The starting design is an 87-residue, largely helical minibinder whose position on the target cannot be predicted with confidence. The target is an MPN domain-containing protein from unclassified Acidobacteriota, possibly just one domain of it. All structures and binding effects here are computed, not measured.

Target sequence: MQNTTPECLVNLTLEARILQEVIEHAKAAYPNEGCGLVSGTRFIPMPNIAQRASEFEMDPAELIKALRELRTEGEELVAIYHSHPHGPLRPSKTDIERAYYPEAAHLIVSLAELEHPRVAAFRIANGETLEIELRAIV

Starting design: SEDEAEALIQKIRASANITVSQVDDLLDLLGIPTKSDDGGEVDVSNISDSQVKGMRRFIELMKNKQEDLTRALVVAFRRILEQVEKR

Backbone model:
């Protein structure tokens, strides 16, 4: 079997237009957390139904519907996105405890400086995080 | 089958997480509709008693899990069961 780590485990590659859509969604959701799904071909924004601005929870019905639609169209979920309107460019303890998507990267957008959004990608599994390289292509 | 659905539910319960592929497998085993006529409602006209039992079983076993995908599935099943009770 292979002795090397697959590239998909150490990086996340997205088209620049998709990344820009994610950033614009995060800015539009401010001061609330934005959230959504990312496939290899598109961004799917999801309603955040959390009661507090410092939290996110994707609408469960919309989430399940979106995941099944991706499957029907032959698309793969590559990332789950959410934003931190005031928080750092890293998953919080709550994010780690709640985000359990071993098959997808986690894409965090920090708006601590609203005019200068910052983005980072992570793998989160078994209570551990690993920052991975985010690559934007044209 | 009901036996296959129960086995998958127990496997998910015993693991630390549910995967997207396991969600798809569970929805197929329970026969849960993949589409609604609009974005807000699932067509419940053909949901059987065994499907109801499967969803209730999942909720019973998973209701205290905190991970996002498991919680989303619990909420989705509760909503479907509420619509079934109205038909």
């Amino acid at each position: 079997m292979q002795n090397t780590t697959p590239e998909c485990l150490v990086n996340l590659t997205l088209e620049a237009r998709i990344l820009q859509e994610v950033i614009e969604h995060a800015k539009a959701a401010y001061p609330n957390e934005g959230c959504g799904l990312v496939s290899g071909t598109r961004f799917i924004p999801m309603p955040n139904i959390a009661q507090r601005a410092s939290e996110f929870e994707m609408d469960p019905a919309e989430l399940i519907k979106a995941l099944r639609e991706l499957r029907t169209e032959g698309e793969e979920l590559v990332a789950i996105y959410h934003s931190h309107p005031h928080g750092p460019l890293r998953p919080s303890k709550t994010d780690i405890e709640r985000a359990y998507y071993p098959e997808a990267a986690h894409l965090i957008v920090s708006l601590a400086e609203l005019e200068h959004p910052r983005v980072a990608a992570f793998r989160i599994a078994n209570g551990e995080t690993l920052e991975i390289e985010l690559r934007a292509i044209v | 089958s009901e036996d296959e659905a129960e086995a998958l539910i127990q496997k998910i319960r015993a693991s630390a997480n549910i995967t997207v592929s396991q969600v798809d497998d569970l929805l197929d085993l329970l026969g849960i509709p993949t589409k609604s006529d609009d974005g807000g409602e699932v067509d419940v006209s053909n949901i059987s008693d065994s499907q109801v039992k499967g969803m209730r079983r999942f909720i019973e076993l998973m209701k205290n899990k905190q991970e996002d995908l498991t919680r989303a599935l619990v909420v989705a099943f509760r909503r479907i069961l509420e619509q079934v009770e109205k038909r």

Every edit is made to the binder. Each mutant is built on and compared with the best design so far, and its edits carry forward only if it ranks higher.

Problem: Is predicted binding tighter or looser after I18L+P33N+L69I?

Solution: Looser. Binder loop residue 18 and helix 4 residue 69 stay hydrophobic but change their branching, while loop residue 33 loses proline's rigidity. Neither design docks reliably, so contacts cannot explain the drop.

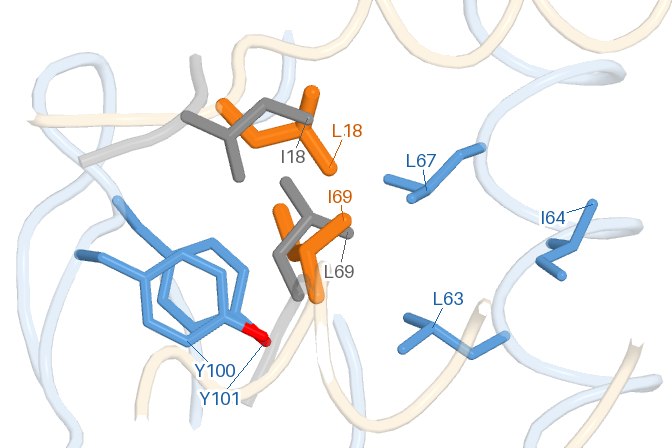
L69I and I18L with target L63, I64, L67, Y100 and Y101; old side chains are gray, new ones orange and target residues blue. Only one of the repeated predictions is pictured each time, with dashes for its possible hydrogen bonds; the text goes by what most predictions agree on, which may be fewer bonds.

Problem: Is the D68P mutant predicted to outperform the starting design?

Solution: No, they are on par. Proline removes a negative charge at the start of binder helix 4, where helices often tolerate it. The binder's placement remains uncertain.

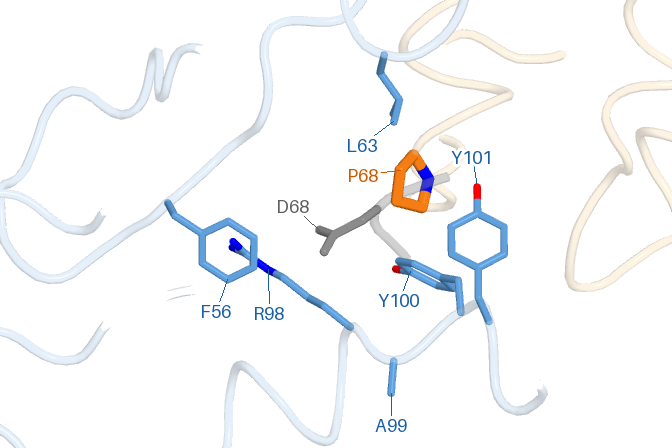
D68P with target F56, L63 and R98 through Y101.

Problem: Would switching to the L69P mutant improve modelled binding?

Solution: No, it is a setback. There are no dependable contacts to consult, but proline offers less hydrophobic reach than leucine and may distort binder helix 4.

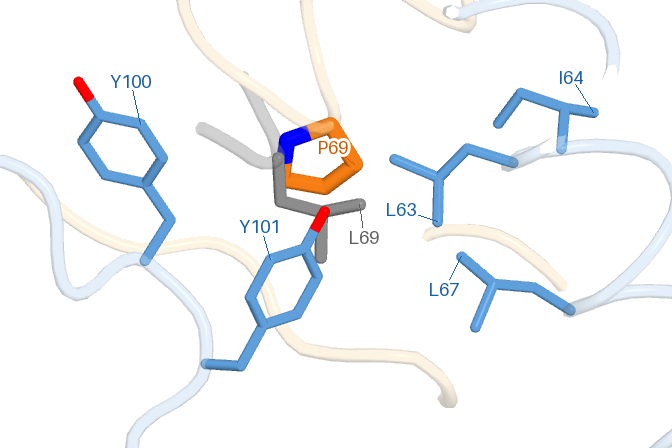
L69P with target L63, I64, L67, Y100 and Y101.

Problem: Would D28N count as an affinity-maturing edit?

Solution: No, predicted affinity stays flat. Asparagine keeps aspartate's size in binder helix 2 but drops its charge, and the binder still has no clear seat.

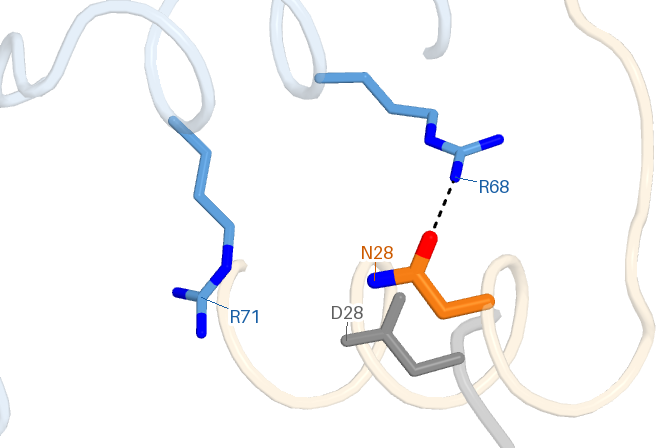
D28N with target R68 and R71.

Problem: Which way does G39D+E67G+D68H shift predicted affinity?

Solution: Neither way. This mutant can be placed, with H68 in binder helix 4 against target R98, but binder loop residues D39 and G67 find no lasting partner.

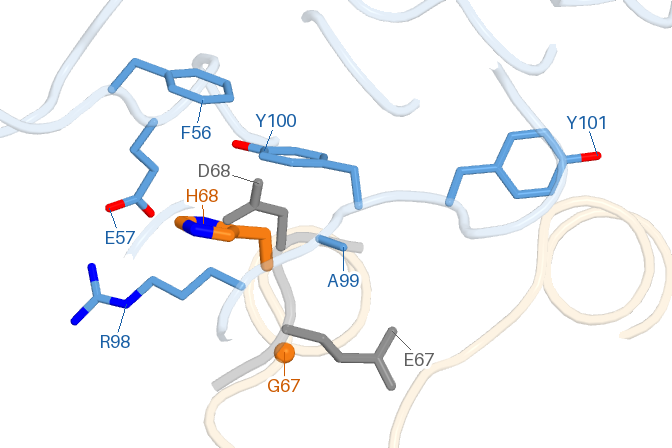
D68H and E67G with target F56, E57 and R98 through Y101.

Problem: If we introduce V20S, should we expect the binder to improve?

Solution: No, expect a decline. A small polar side chain replaces a hydrophobic one in binder helix 2. Lost nonpolar packing is plausible, though there is no reliable docking to confirm it.

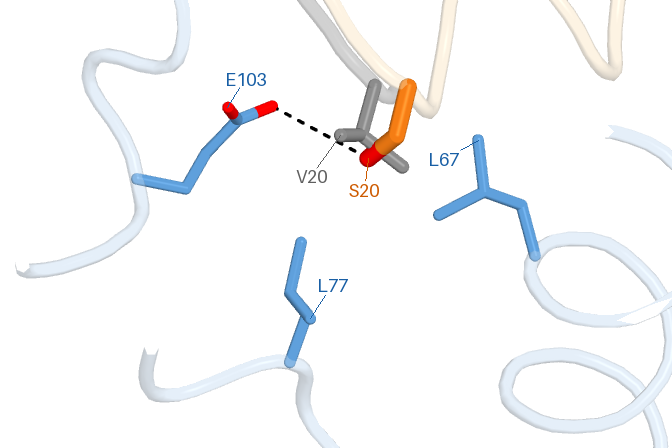
V20S with target L67, L77 and E103.

Problem: Is modelled binding tighter or looser after D24E+G39Y+D68A?

Solution: Looser. The binder lengthens an acid in helix 2, swaps a flexible loop glycine for a bulky ring and loses an acid in helix 4. Placement stays unresolved, and no single edit can be blamed.

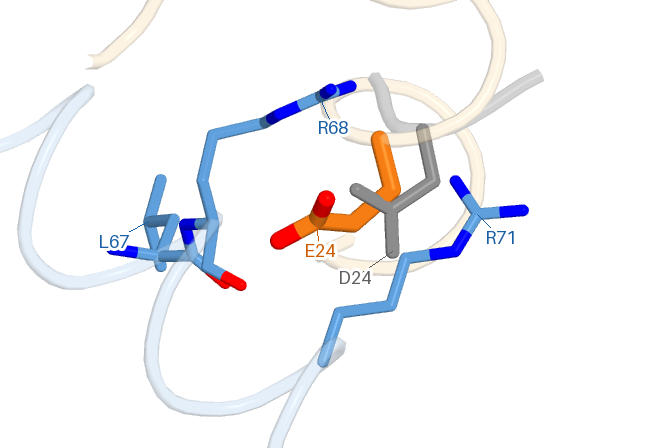
D24E with target L67, R68 and R71.

Problem: Is the D24L mutant predicted to outperform the best design so far?

Solution: Yes, by a wide margin. The binder now takes a definite position, with L24 in helix 2 nestled against target L67, R68 and R71. Two arginines might seem to invite an acid, but their long carbon stems, together with L67, probably form a surface better suited to leucine. D24L carries forward.

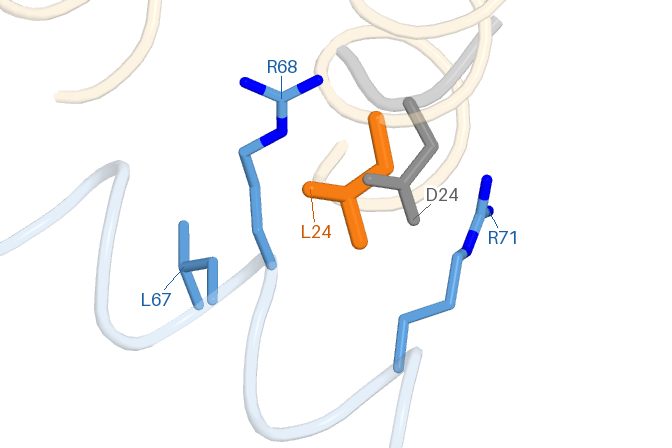
D24L with target L67, R68 and R71.

Problem: Would adopting T19R improve predicted binding?

Solution: No, it is a lateral change. Binder loop residue 19 rests on target E103 as either threonine or arginine, and the opposite charges yield no salt bridge. Binder P33 also loses its backbone hydrogen bond to target R68, at no evident net cost.

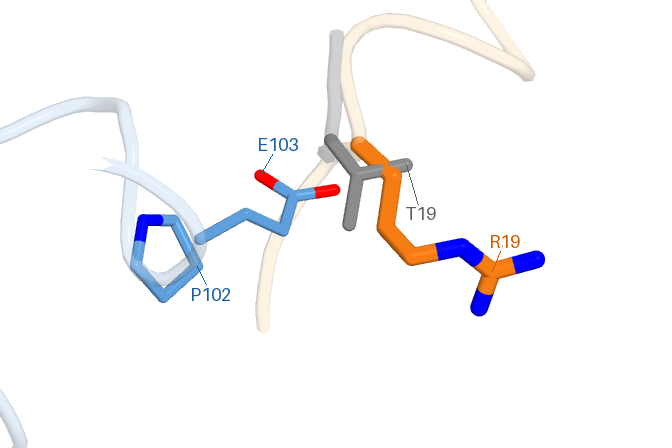
T19R with target P102 and E103.

Problem: Would N17H+P33I+L69Y mature affinity?

Solution: No, it sharply erodes predicted affinity. Beforehand, binder N17 lies against target Y100, binder P33 makes a backbone hydrogen bond to target R68, and binder L69 meets target Y101. With all three enlarged, the binder can no longer be placed reliably. Crowding is possible, but the edits' effects cannot be separated.

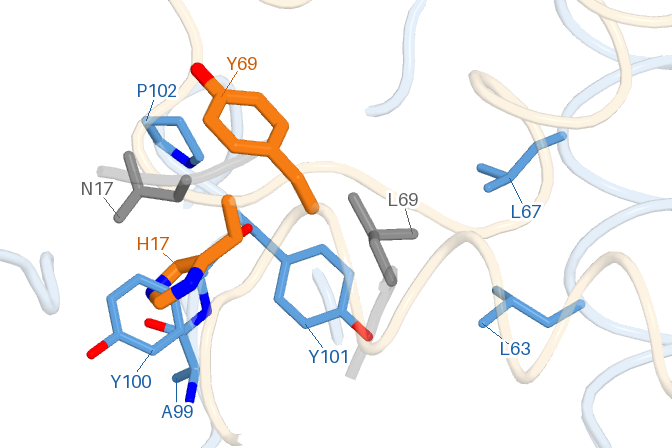
L69Y and N17H, overlaid on the earlier design's pose, with target L63, L67 and A99 through P102.

Problem: In which direction does N17G+Q66K+E67G move affinity?

Solution: Neither; predicted affinity is about unchanged. In the binder's loops, G17 loses steady contact with target Y100, and G67 trades packing on that ring for a light touch on it and R98. Binder residue 66 goes from grazing target R98 to grazing E97 and Y100.

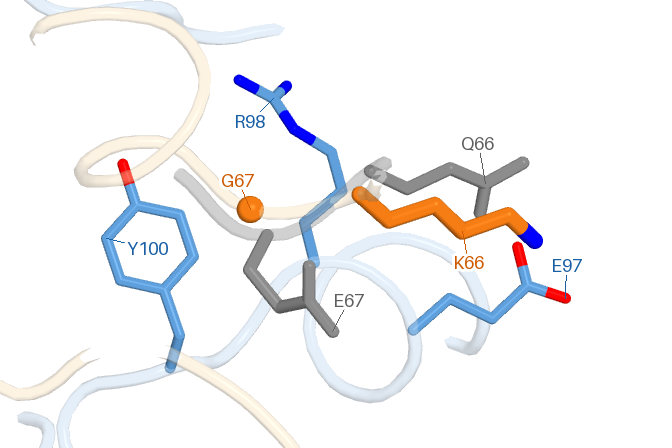
E67G and Q66K with target E97, R98 and Y100.

Problem: Should we expect N17G alone to improve the binder?

Solution: Yes, improvement is expected. Binder residue 17 now only brushes target Y100, but binder A16, T19 and L69 gain packing on target Y100, P102 and L63, respectively. Glycine's backbone freedom may let the binder settle better, even though its D28 loses a salt bridge to target R68. N17G joins D24L.

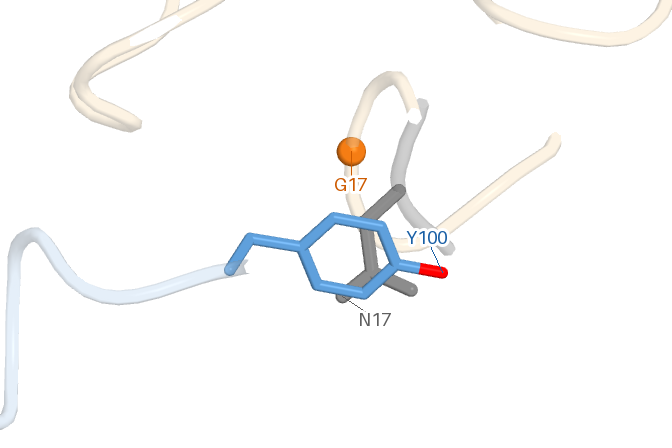
N17G with target Y100.

Problem: Is predicted binding tighter or looser after Q66K?

Solution: Neither, really. Glutamine and lysine in this binder loop both only skim target R98. This suggests that E67G is what offsets N17G in the earlier triple mutant.

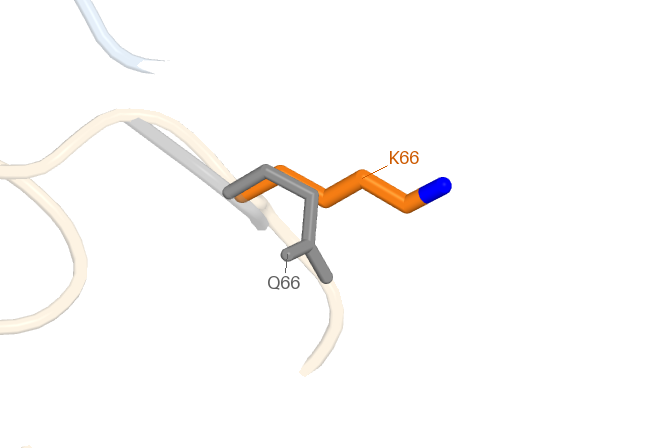
A close-up of Q66K in the binder.

Problem: Is the E67P mutant predicted to beat the best design so far?

Solution: No, performance is on par. Proline keeps the binder loop against target Y100, and binder L69 adds contact with target L67. Packing, more than charge, seems to be what binder position 67 supplies.

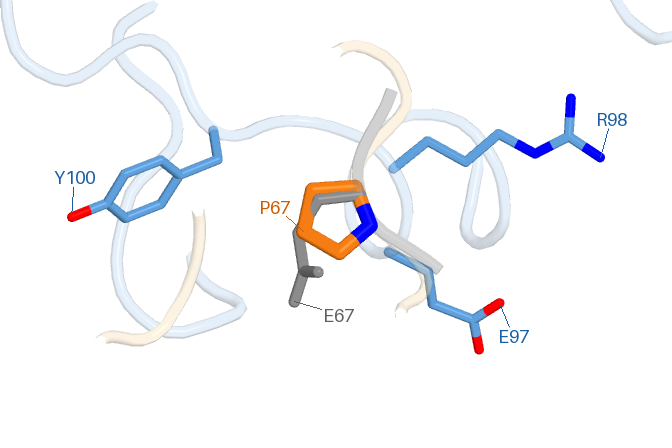
E67P with target E97, R98 and Y100.

Problem: Would moving to the A16W mutant improve modelled binding?

Solution: No, it is a sideways step. Tryptophan keeps alanine's contact with target Y100, reaches E97, N126 and G127, and hydrogen-bonds to the E97 backbone. However, binder S21 loses a hydrogen bond to target R71, and binder D68 leaves target Y101. The gains and losses may cancel.

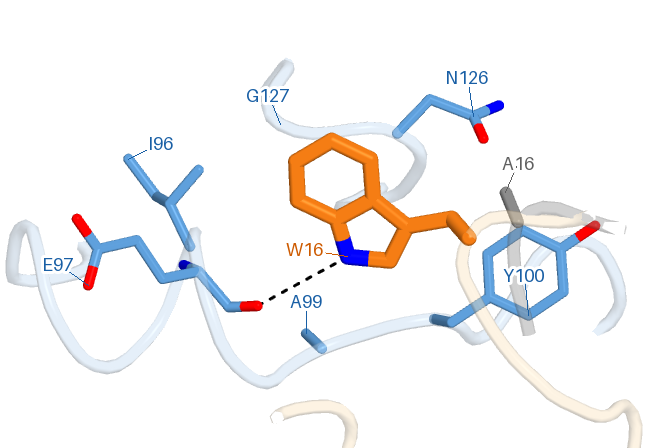
A16W with target E97, Y100, N126 and G127.

Problem: Is Q66I an affinity-maturing edit?

Solution: No, computed affinity stays flat. Isoleucine leans on target E97, whereas glutamine only grazes target R98. A hydrophobic side chain probably gains little beside that acid.

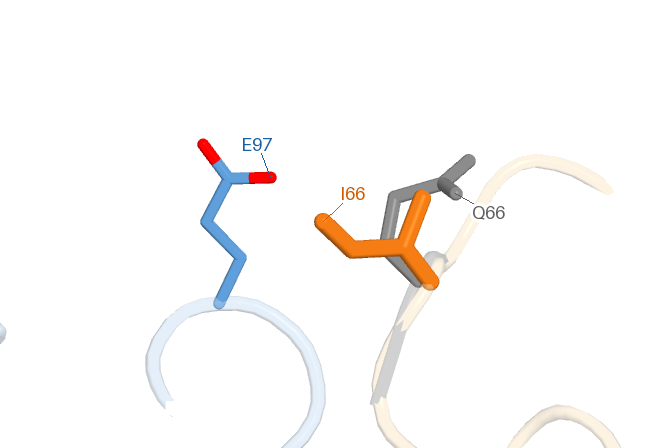
Q66I with target E97.

Problem: Which way does A16G+Q66K+A76Y shift affinity?

Solution: Upward; predicted affinity rises. In binder helix 4, A76 hardly reaches target P60 and I64, whereas Y76 covers both and A61, a nonpolar patch suited to a ring. Binder G16 gives up most of its contact with target Y100, and binder K66 skims target E97 and R98.

Elsewhere, binder D28 regains its salt bridge to target R68, and binder T34 and K35 meet target I64 and E62, respectively. Target R68 loses packing from binder L27 and backbone hydrogen bonds from binder I32 and P33. Since Q66K alone is neutral, the gain may come from the new ring, the freer loop or the combination. All three edits carry forward.

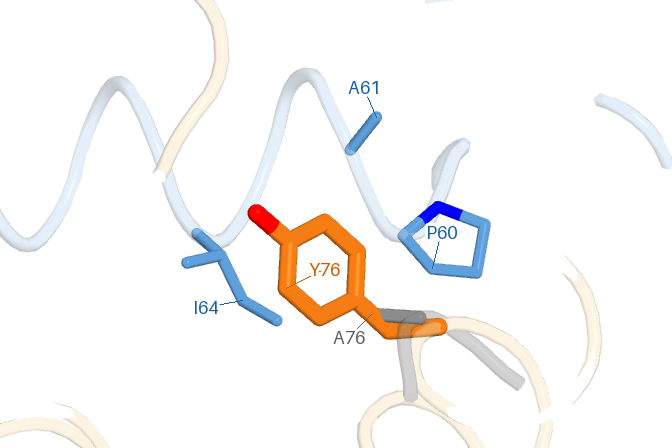
A76Y with target P60, A61 and I64.

Problem: If we introduce D28E, should we expect improvement?

Solution: No, expect a decline. Binder D28 forms salt bridges with target R68 and R71, while E28 merely brushes R71. The charge is unchanged, so the extra carbon probably misplaces it. Binder L27, I32 and P33 recover their contacts with target R68, but binder S21 loses its backbone hydrogen bond to target R71, and binder T34 and K35 lose their packing on target I64 and E62.

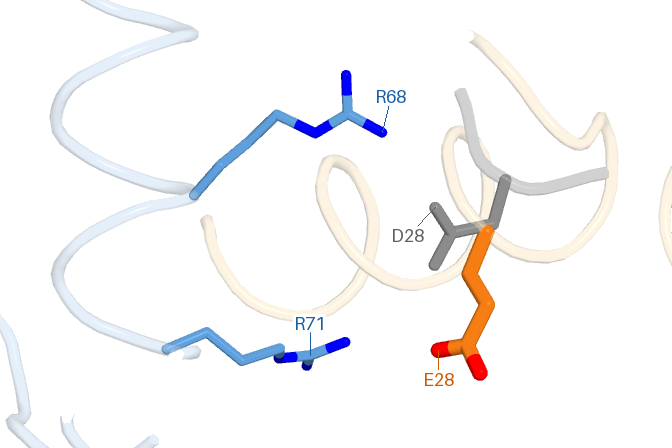
D28E with target R68 and R71.

Problem: Is predicted binding tighter or looser after V20L+K35I+D68K?

Solution: Much looser. Binder residue 20 stays on target L67. Binder loop residue 35 gives up a salt bridge to target E62 and packing on E62 and K65, touching A61 instead. Binder residue 68 keeps its packing and backbone hydrogen bond with target R98, moves from Y101 to Y100 and hydrogen-bonds to the F56 backbone, but now brings positive charge near that arginine.

Binder L27, I32 and L69 gain contacts, while binder D28 loses its bridge to target R68, and binder T34 and E67 leave target I64 and Y100. Poorer charge pairing may explain the fall, though no edit is isolated.

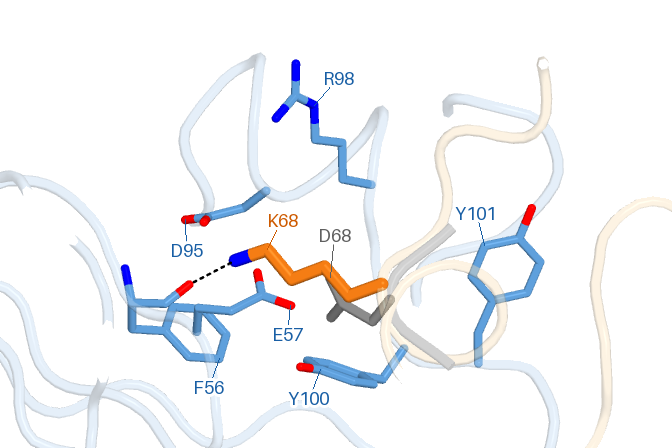
D68K with target F56, E57, D95, R98, Y100 and Y101.

The best design overall carries A16G+N17G+D24L+Q66K+A76Y. It ranks far above the start, and its interface is predicted with confidence.

Final design: SEDEAEALIQKIRASGGITVSQVLDLLDLLGIPTKSDDGGEVDVSNISDSQVKGMRRFIELMKNKKEDLTRALVVYFRRILEQVEKR

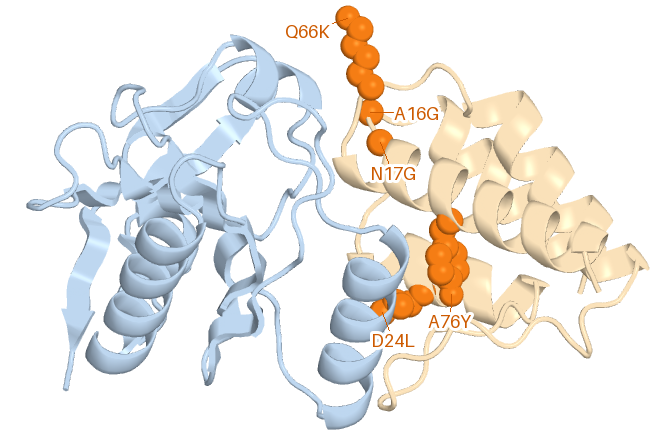
The whole final complex, with the target pale blue, the binder pale orange and side chains that differ from the start as orange spheres.

The predictions favor a binder that lays hydrophobic side chains along the target helix from P60 to R71, with complementary charges around them. In binder helix 2, the clearest preference is for leucine over aspartate at position 24, against target L67, R68 and R71. Nonpolar binder V20 also covers target L67, while binder S21, D25 and D28 supply hydrogen bonds and salt bridges to the arginines.

In binder helix 4, L69 meets target L63 and Y101, and A72, V75 and Y76 gather around target P60, though the tyrosine's benefit is seen only alongside other edits. Binder D68 pairs its backbone with that of target R98, and binder K35, R71 and R79 bridge to target E62, E57 and D59, respectively. In the binder's loops, glycine is favored at 17, and position 67 appears to want a side chain that reaches target Y100.

The predictions argue against serine at binder position 20, glutamate at 28 and proline at 69. Every mutant that replaces binder L69, P33 or K35 fares worse, although the last two change only in combinations. Extra bulk or charge alone at binder positions 16, 19 and 66 brings no predicted gain.